Nanobody design against a Halobaculum universal stress protein

Target, universal stress protein from Halobaculum (possibly one domain of it): MSDVLLGTVVVPVASPDDARVTATALDEYVDDIDRVTVVHVIERSGAPPEETGEEGRTGVSDEALAAFETAFDGSDVEGRRVYSTDVVDGILDVAAEVGATAVVFTPREGGRLVRYLSGDVALRLVTEAPIPVISLPRSDAEA

Starting nanobody, numbered sequentially along the chain: QVQLQESGGGLVQPGGSLRLSCAASGTDFSNSMMGWYRQAPGKERELVASILRRGTFYYAESVEGRFTISRDNVKNTLYLQMNSLKPEDTAMYYCRDYQDESWGQGTQVTVSS

Folding the sequences together gives this model.
């Protein structure tokens, strides 16, 4: 049933704004969720000589993860920053590592573009994930 | 049956470098999720770095920018390059294969002036 579905969820986020939107949407289901792993994937190839390019991307990653943790009302939340040559592979790798029962995201909506999880990425998640991939409607008090 | 053997530990001064190796046998090495953990005296074992099935890397915040995980599928060996070592990196370091939930016996790293 649906209770097992949202047991341990992986929530990919792309930016602080995306994280806030996603956390707000997920709050509608907070009582159904046992654990959240919010993940930000830094797209990177090869071994990391990390000194270059990393400072800006790790800063955005830290802000996105913190924004989710601040906005989400649930108490069992873990943030993960990971590196992968492919965003979808990064999300699915984390899902496998934490034993996730679902991947949960919010789609692009309104004047806001969630580049990270729209278009080809969302399609690949749905087609490649070995667990349910759930698209949540945006939580909007005014709609 | 997975067998893991760590090596490369030792005594170094702060700022020094070490390279740990973990030789693996009995596993499909190229497709395994593997990682390095460490345990300081009186503390819980903590994840240091991992390399996941699809090639994703993870590093603990305390070692990010200083440590590099890698693997050599020809030699079936997982590596941890540790640079800019600090006294707080002192611990027993363990290799893990997540697929079989196997651990190595550990290799000691001691950083002291």
């Amino acid at each position: 049933m649906s209770d097992v579905l949202l047991g341990t969820v992986v929530v990919p986020v792309a930016s602080p704004d995306d994280a806030r939107v996603t956390a707000t949407a997920l709050d509608e289901y907070v009582d159904d969720i046992d654990r959240v792993t919010v993940v930000h994937v830094i797209e990177r190839s090869g071994a990391p000589p990390e000194e270059t390019g990393e400072e800006g991307r790790t800063g955005v990653s830290d802000e996105a993860l913190a924004a989710f943790e601040t906005a989400f009302d649930g108490s069992d939340v873990e943030g993960r920053r990971v590196y992968s040559t492919d965003v979808v592979d990064g999300i699915l790798d984390v899902a496998a590592e934490v034993g996730a029962t679902a991947v949960v995201f919010t789609p692009r909506e309104g004047g806001r573009l969630v580049r990270y999880l729209s278009g080809d990425v969302a399609l690949r998640l749905v087609t490649e994930a070995p667990i349910p991939v759930i698209s949540l409607p945006r939580s909007d008090a005014e709609a | 049956q997975v067998q893991l053997q760590e090596s490369g530990g030792g005594l170094v001064q702060p700022g020094g470098s070490l390279r740990l190796s973990c030789a693996a046998s009995g596993t499909d090495f190229s497709n395994s999720m593997m990682g390095w953990y460490r345990q300081a005296p009186g503390k819980e074992r903590e994840l240091v770095a991992s390399i996941l099935r699809r090639g994703t890397f993870y590093y603990a915040e305390s070692v990010e920018g200083r440590f590099t995980i890698s693997r050599d599928n020809v030699k079936n060996t997982l590596y941890l390059q540790m640079n800019s070592l600090k006294p707080e990196d002192t611990a027993m370091y363990y290799c893990r294969d997540y697929q079989d939930e196997s651990w190595g016996q550990g290799t000691q790293v001691t950083v002291s002036s």

All structures and binding effects here are model predictions, and experiments might show something different.

Round 1. Q: What does p.Phe57Leu, in the binder's CDR2 loop, do? A: It ranks better than the starting design. Phe57 forms a backbone-to-backbone hydrogen bond with Tyr83, on a target strand. Leu57 keeps that bond and adds contact with the target's loop residue Arg44, perhaps because a smaller, flexible side chain settles there more easily. This variant becomes the running best.

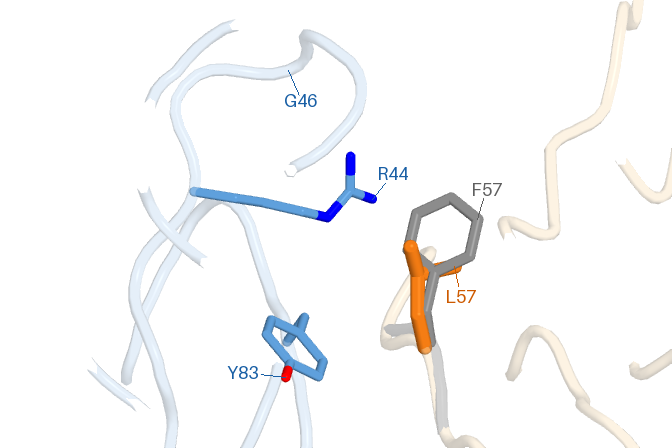
Close-up of p.Phe57Leu with target Arg44 and Tyr83, showing the old side chain in gray, the new one in orange and target residues in blue. Dashes in these pictures mark polar contacts in a single prediction; the text goes by what most predictions agree on, which may be fewer bonds.

Round 2. Q: How does the CDR2 pair p.Leu52Asn/p.Leu57Ala fare? A: It scores far below the running best. Leu52 rests against Asp93 and Glu97 on a target helix, and Leu57 against Arg44. The variant cannot be placed reliably, so its contacts are unknown. Lost hydrophobic surface may matter, but neither substitution can be blamed alone.

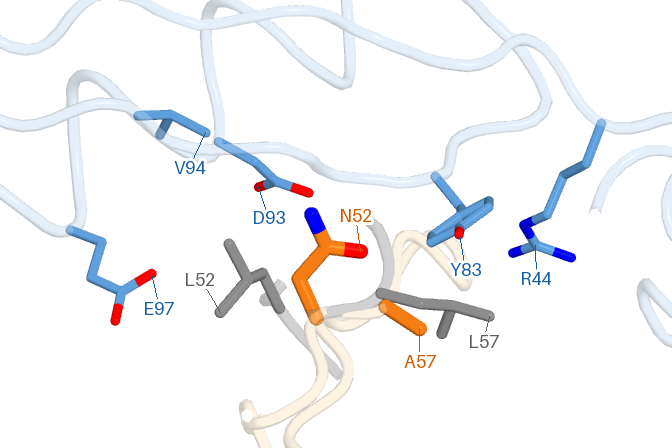
The p.Leu52Asn/p.Leu57Ala variant laid onto the earlier pose, with target Arg44, Tyr83, Asp93 and Glu97.

Round 3. Q: What about p.Thr56Pro/p.Tyr58Phe, also in CDR2? A: The pair is expected to hurt badly, and its placement is uncertain. Thr56 nestles between the target's strand (Val82, Ser84) and helix (Gly90, Asp93), hydrogen bonding to Asp93, while Tyr58 lies against target Arg80. Proline has neither a hydroxyl nor a backbone NH to donate, which could explain the result, although Tyr58 loses its hydroxyl too.

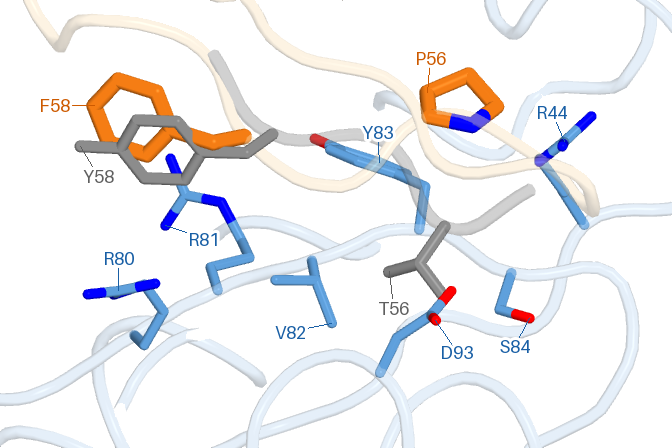
An overlay of p.Thr56Pro/p.Tyr58Phe on the earlier pose, with target Arg80, Val82, Ser84 and Asp93.

Round 4. Q: What follows from p.Arg53Ala/p.Gly55Thr? A: The variant comes out far behind in the prediction, with no dependable binding position. In the running best, Arg53 only grazes target Asp93, and Gly55 brushes Arg44, Tyr83 and Asp93. Such faint contacts do not explain the drop. Branched threonine might distort CDR2 where glycine fits, but the two changes are not separated.

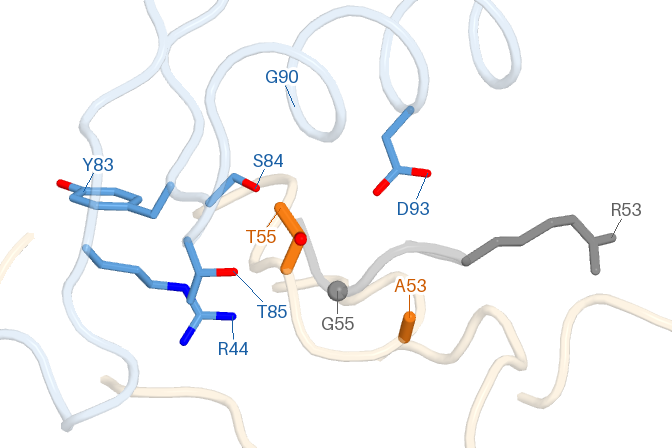
The p.Arg53Ala/p.Gly55Thr variant superimposed on the earlier pose, near target Arg44, Tyr83 and Asp93.

Round 5. Q: Where does p.Leu52Thr/p.Tyr59Arg rank? A: Far worse than the running best, and the model cannot settle on a complex. Threonine offers less surface than Leu52 to the target's Asp93 and Glu97, and arginine replaces the CDR2 ring that leans on target Tyr83. Either loss could be responsible.

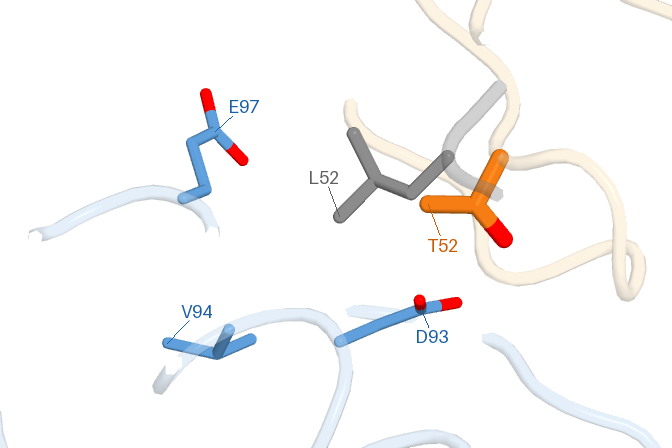
The p.Leu52Thr substitution laid onto the earlier pose, beside target Asp93, Val94 and Glu97.

Round 6. Q: What is the effect of p.Arg54Ile in CDR2? A: It is expected to hurt. Arg54 lies along target Asp89, Leu92 and Asp93 and forms salt bridges with Asp89 and Glu128. Ile54 still touches both aspartates and keeps the backbone hydrogen bond to Asp93, but loses Leu92 and the salt bridges. Elsewhere, binder Leu52 reaches Val94 and Arg53 gains a backbone hydrogen bond to Asp93, while binder Glu61 comes near the like-charged target Asp62. This acidic patch seems to prefer a positive partner.

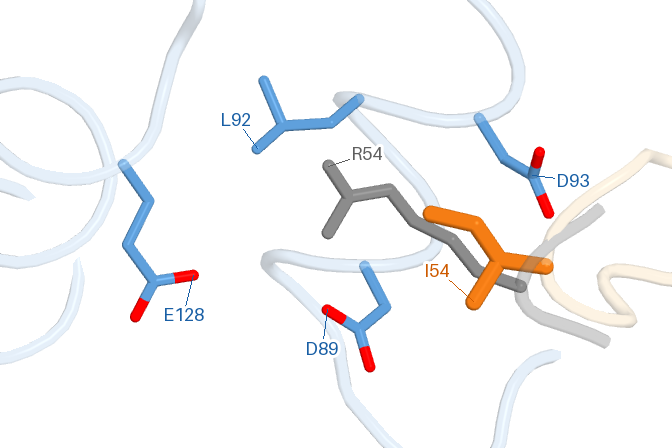
Close-up of p.Arg54Ile with target Asp89, Leu92, Asp93 and Glu128.

Round 7. Q: How does p.Gly55Leu/p.Tyr59Phe compare with the running best? A: It scores far below, and its docking is unresolved. Leucine adds bulk where Gly55 skims target Arg44, Tyr83 and Asp93, and phenylalanine removes the hydroxyl from the ring that meets Tyr83. Crowding at position 55 is plausible, though it is not tested alone.

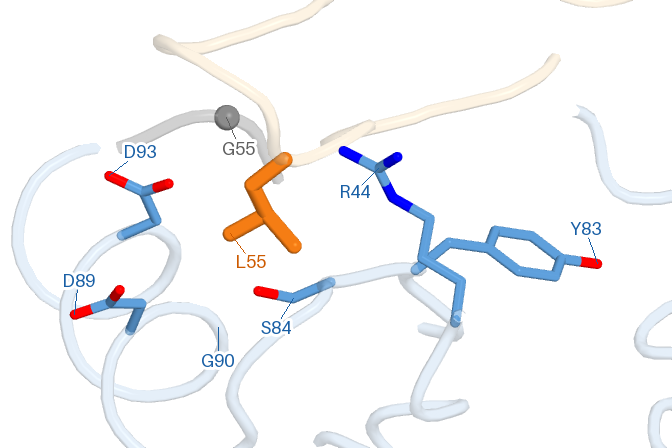
The p.Gly55Leu substitution overlaid on the earlier pose, among target Arg44, Tyr83 and Asp93.

Round 8. Q: And p.Arg54Ala? A: This variant ranks worse than the running best. Ala54 retains its contact and backbone hydrogen bond with target Asp93, but gives up Asp89, Leu92 and the salt bridges. Binder Tyr58 also loses touch with Arg80. Since isoleucine and alanine both fall short, arginine's charge and reach probably matter more than bulk alone.

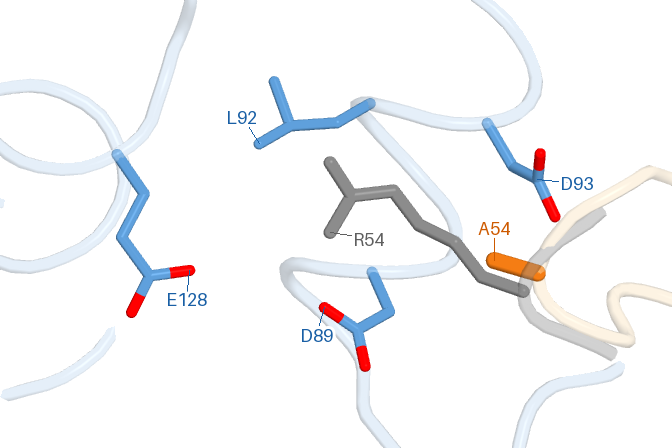
Close-up of p.Arg54Ala with target Asp89, Leu92, Asp93 and Glu128.

Round 9. Q: What happens with p.Gly55Val/p.Tyr58Arg? A: The prediction puts it far behind and yields no trustworthy arrangement. Valine brings a branched side chain to lightly contacting position 55, and arginine puts a positive charge where Tyr58 meets target Arg80. Loop strain, charge repulsion or both may be at work.

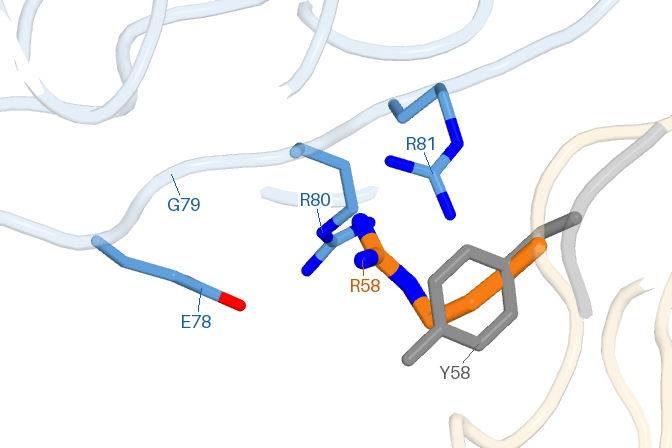
The p.Tyr58Arg substitution laid onto the earlier pose, next to target Arg80 and Arg81.

Round 10. Q: How does p.Leu52Glu/p.Arg53Met turn out? A: It ranks far worse, and where it would sit is unclear. Glutamate replaces a leucine lying against target Asp93 and Glu97, while methionine removes a positive charge at the fringe of Asp93. Both make CDR2 more negative opposite an acidic helix, a likely mismatch.

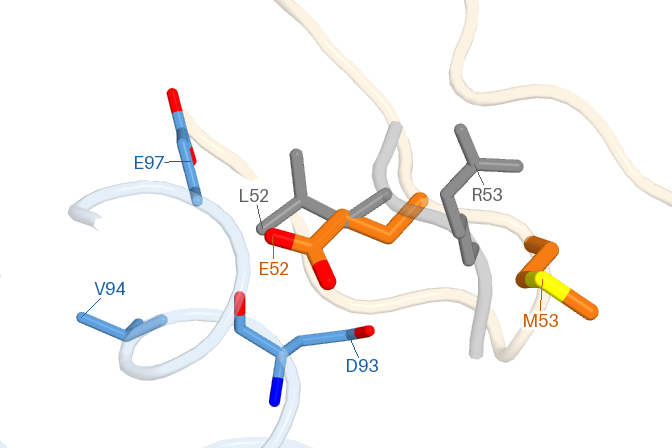
An overlay of p.Leu52Glu/p.Arg53Met on the earlier pose, with target Asp93, Val94 and Glu97.

Round 11. Q: What does p.Leu52Lys/p.Tyr59Leu do? A: The pair scores far below the running best, without a reliable placement. Lysine might in principle pair with target Asp93 or Glu97, but it costs leucine's hydrophobic contact there, and Tyr59 gives up its ring against Tyr83. Complementary charge at position 52 is not enough in this combination.

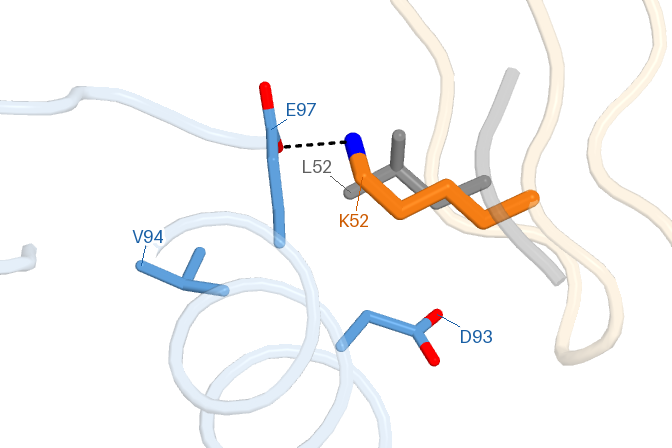
Close-up of p.Leu52Lys with target Asp93, Val94 and Glu97.

Round 12. Q: What is predicted for p.Leu52Asp/p.Tyr58Phe? A: It is expected to hurt greatly, and no convincing complex emerges. Aspartate would set a short, negative side chain against target Asp93 and Glu97, whereas phenylalanine keeps a ring for Arg80. Repulsion at position 52 is the more obvious suspect, though p.Tyr58Phe also featured in round 3's steep drop.

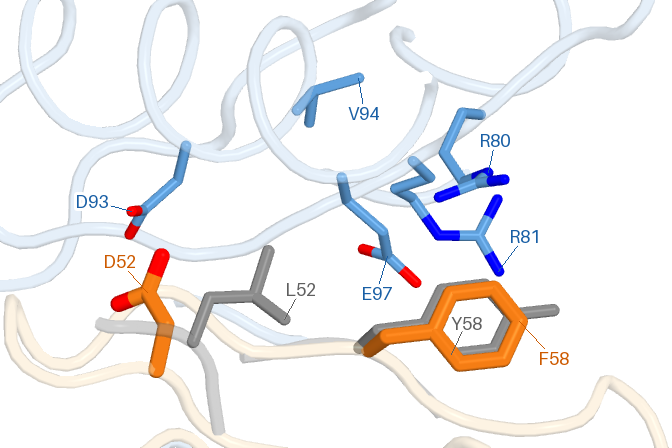
The p.Leu52Asp/p.Tyr58Phe variant superimposed on the earlier pose, with target Arg80, Asp93 and Glu97.

Round 13. Q: How does p.Thr56Leu fare by itself? A: It comes out far behind in the prediction, and the binder's position becomes uncertain. Here a single substitution is responsible. Leucine lacks the hydroxyl that threonine offers to target Asp93, and is probably too large for the space among Val82, Ser84 and Gly90.

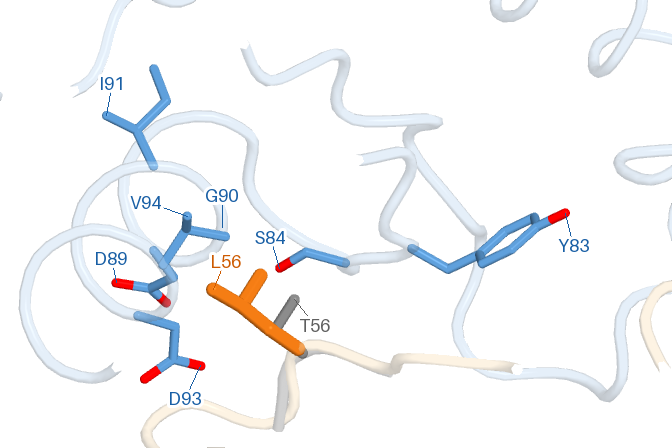
The p.Thr56Leu variant laid onto the earlier pose, among target Ser84, Gly90 and Asp93.

Round 14. Q: What about p.Thr56Ser/p.Tyr59Arg? A: This pair ranks far worse and cannot be docked with confidence. Serine keeps a hydroxyl for target Asp93 but lacks the methyl group that may help threonine fill its niche. Arginine again removes the ring against Tyr83, as in round 5, so serine's own effect is unknown.

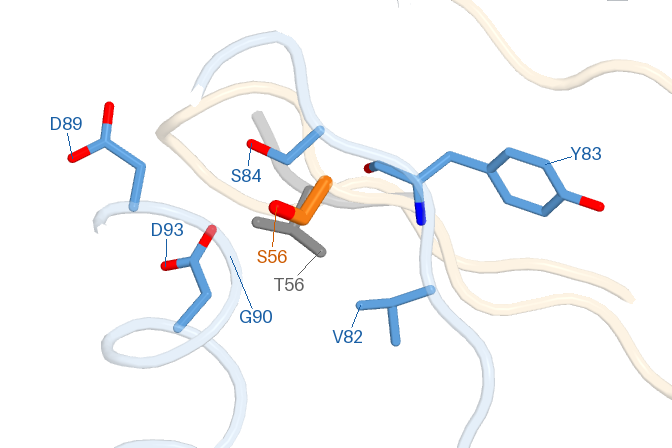
The p.Thr56Ser substitution overlaid on the earlier pose, with target Val82, Ser84, Gly90 and Asp93.

Round 15. Q: What is the effect of p.Gly55Asp? A: It scores above the running best and is carried forward with Leu57. Like glycine, Asp55 only brushes target Arg44, Tyr83 and Asp93, so the contacts do not explain the gain. Aspartate tolerates turn shapes often taken by glycine better than threonine, valine or leucine does, and it might feel a distant attraction to Arg44. Both ideas are inferences.

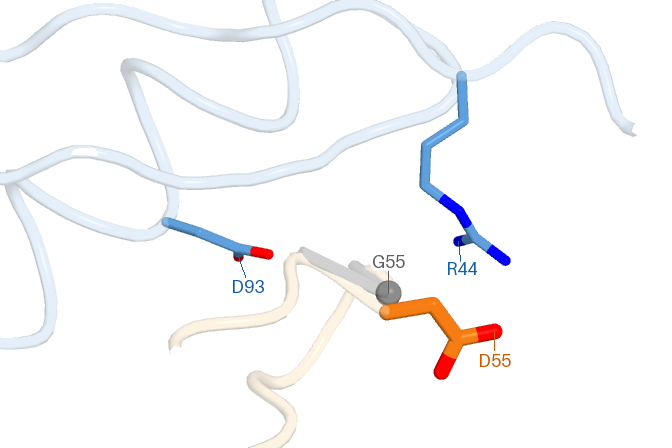
Close-up of p.Gly55Asp with target Arg44 and Asp93.

Round 16. Q: How does p.Tyr58Val compare? A: It ranks about level with the running best, which stays unchanged. Tyr58 now rests on target Arg80 and Val82, whereas Val58 merely grazes Val82. The ring therefore appears dispensable, which suggests that the partner substitutions, or the particular replacements at position 58, account for rounds 3, 9 and 12.

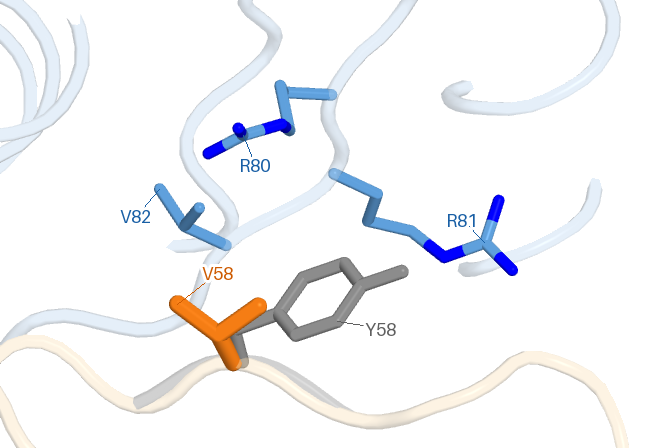
Close-up of p.Tyr58Val with target Arg80, Arg81 and Val82.

Round 17. Q: What comes of p.Leu52Tyr/p.Arg53Ala? A: The pair comes out ahead in the prediction and becomes the running best. Tyr52 keeps leucine's contacts with target Asp93 and Glu97, extends to Val94, and hydrogen bonds to Arg80 and Glu97, linking strand and helix. Ala53 skims Asp93, as arginine did. The new contacts point to tyrosine, although neither substitution is tested alone. The presence of Ala53 here also shifts suspicion for round 4 toward Thr55.

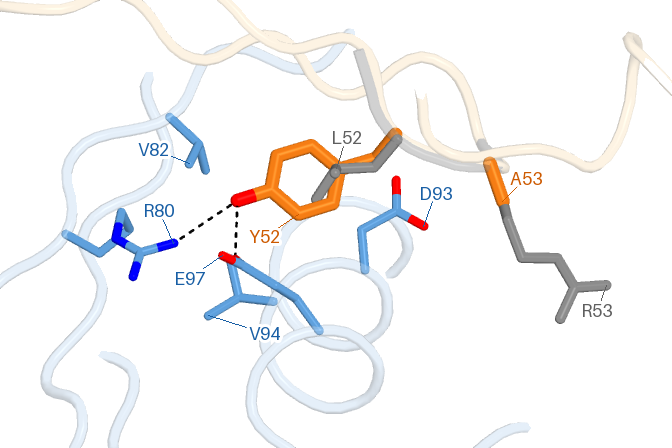
Close-up of p.Leu52Tyr/p.Arg53Ala with target Arg80, Asp93, Val94 and Glu97.

The best design overall carries p.Leu52Tyr/p.Arg53Ala/p.Gly55Asp/p.Phe57Leu. It ranks far better than the starting nanobody, and its interface is predicted with confidence.

Final nanobody: QVQLQESGGGLVQPGGSLRLSCAASGTDFSNSMMGWYRQAPGKERELVASIYARDTLYYAESVEGRFTISRDNVKNTLYLQMNSLKPEDTAMYYCRDYQDESWGQGTQVTVSS

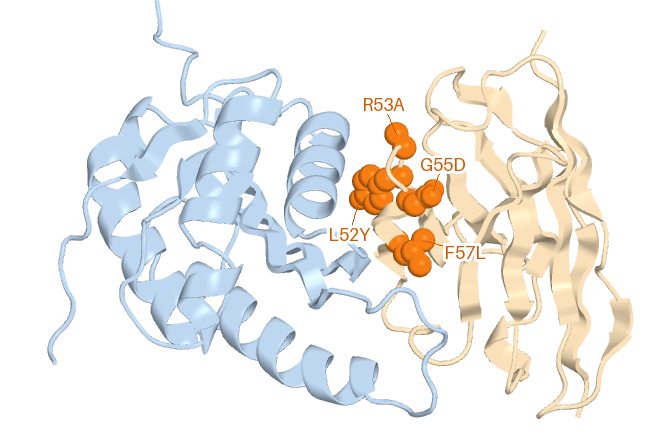
The whole final complex, with the target in pale blue, the binder in pale orange and the side chains that differ from the start as orange spheres.

The predictions favor a CDR2 loop that spans the target's acidic helix and the neighboring strand. Binder position 54 does best with a long, positive arginine, which in the final model forms salt bridges with target Asp89 and Asp93. Position 56 suits a compact threonine that hydrogen bonds to Asp93. Position 57 pairs its backbone with target Tyr83, and leucine there adds contact with Arg44. At position 52, tyrosine, tested alongside Ala53, supplies both a broad surface and hydrogen bonds to Arg80 and Glu97. Aspartate is preferred to glycine at 55, while 53 accepts alanine and 58 accepts valine. Around this core, the binder's CDR1 Met33 touches Glu97, Tyr59 leans on Tyr83, and framework Glu64 forms a salt bridge with Arg81 and a hydrogen bond with Tyr83.

The predictions argue against isoleucine or alanine at position 54 and leucine at 56. On weaker evidence, since these appear only in pairs, they also disfavor small polar or charged residues at 52, threonine, valine or leucine at 55, proline or serine at 56, and replacing Tyr59.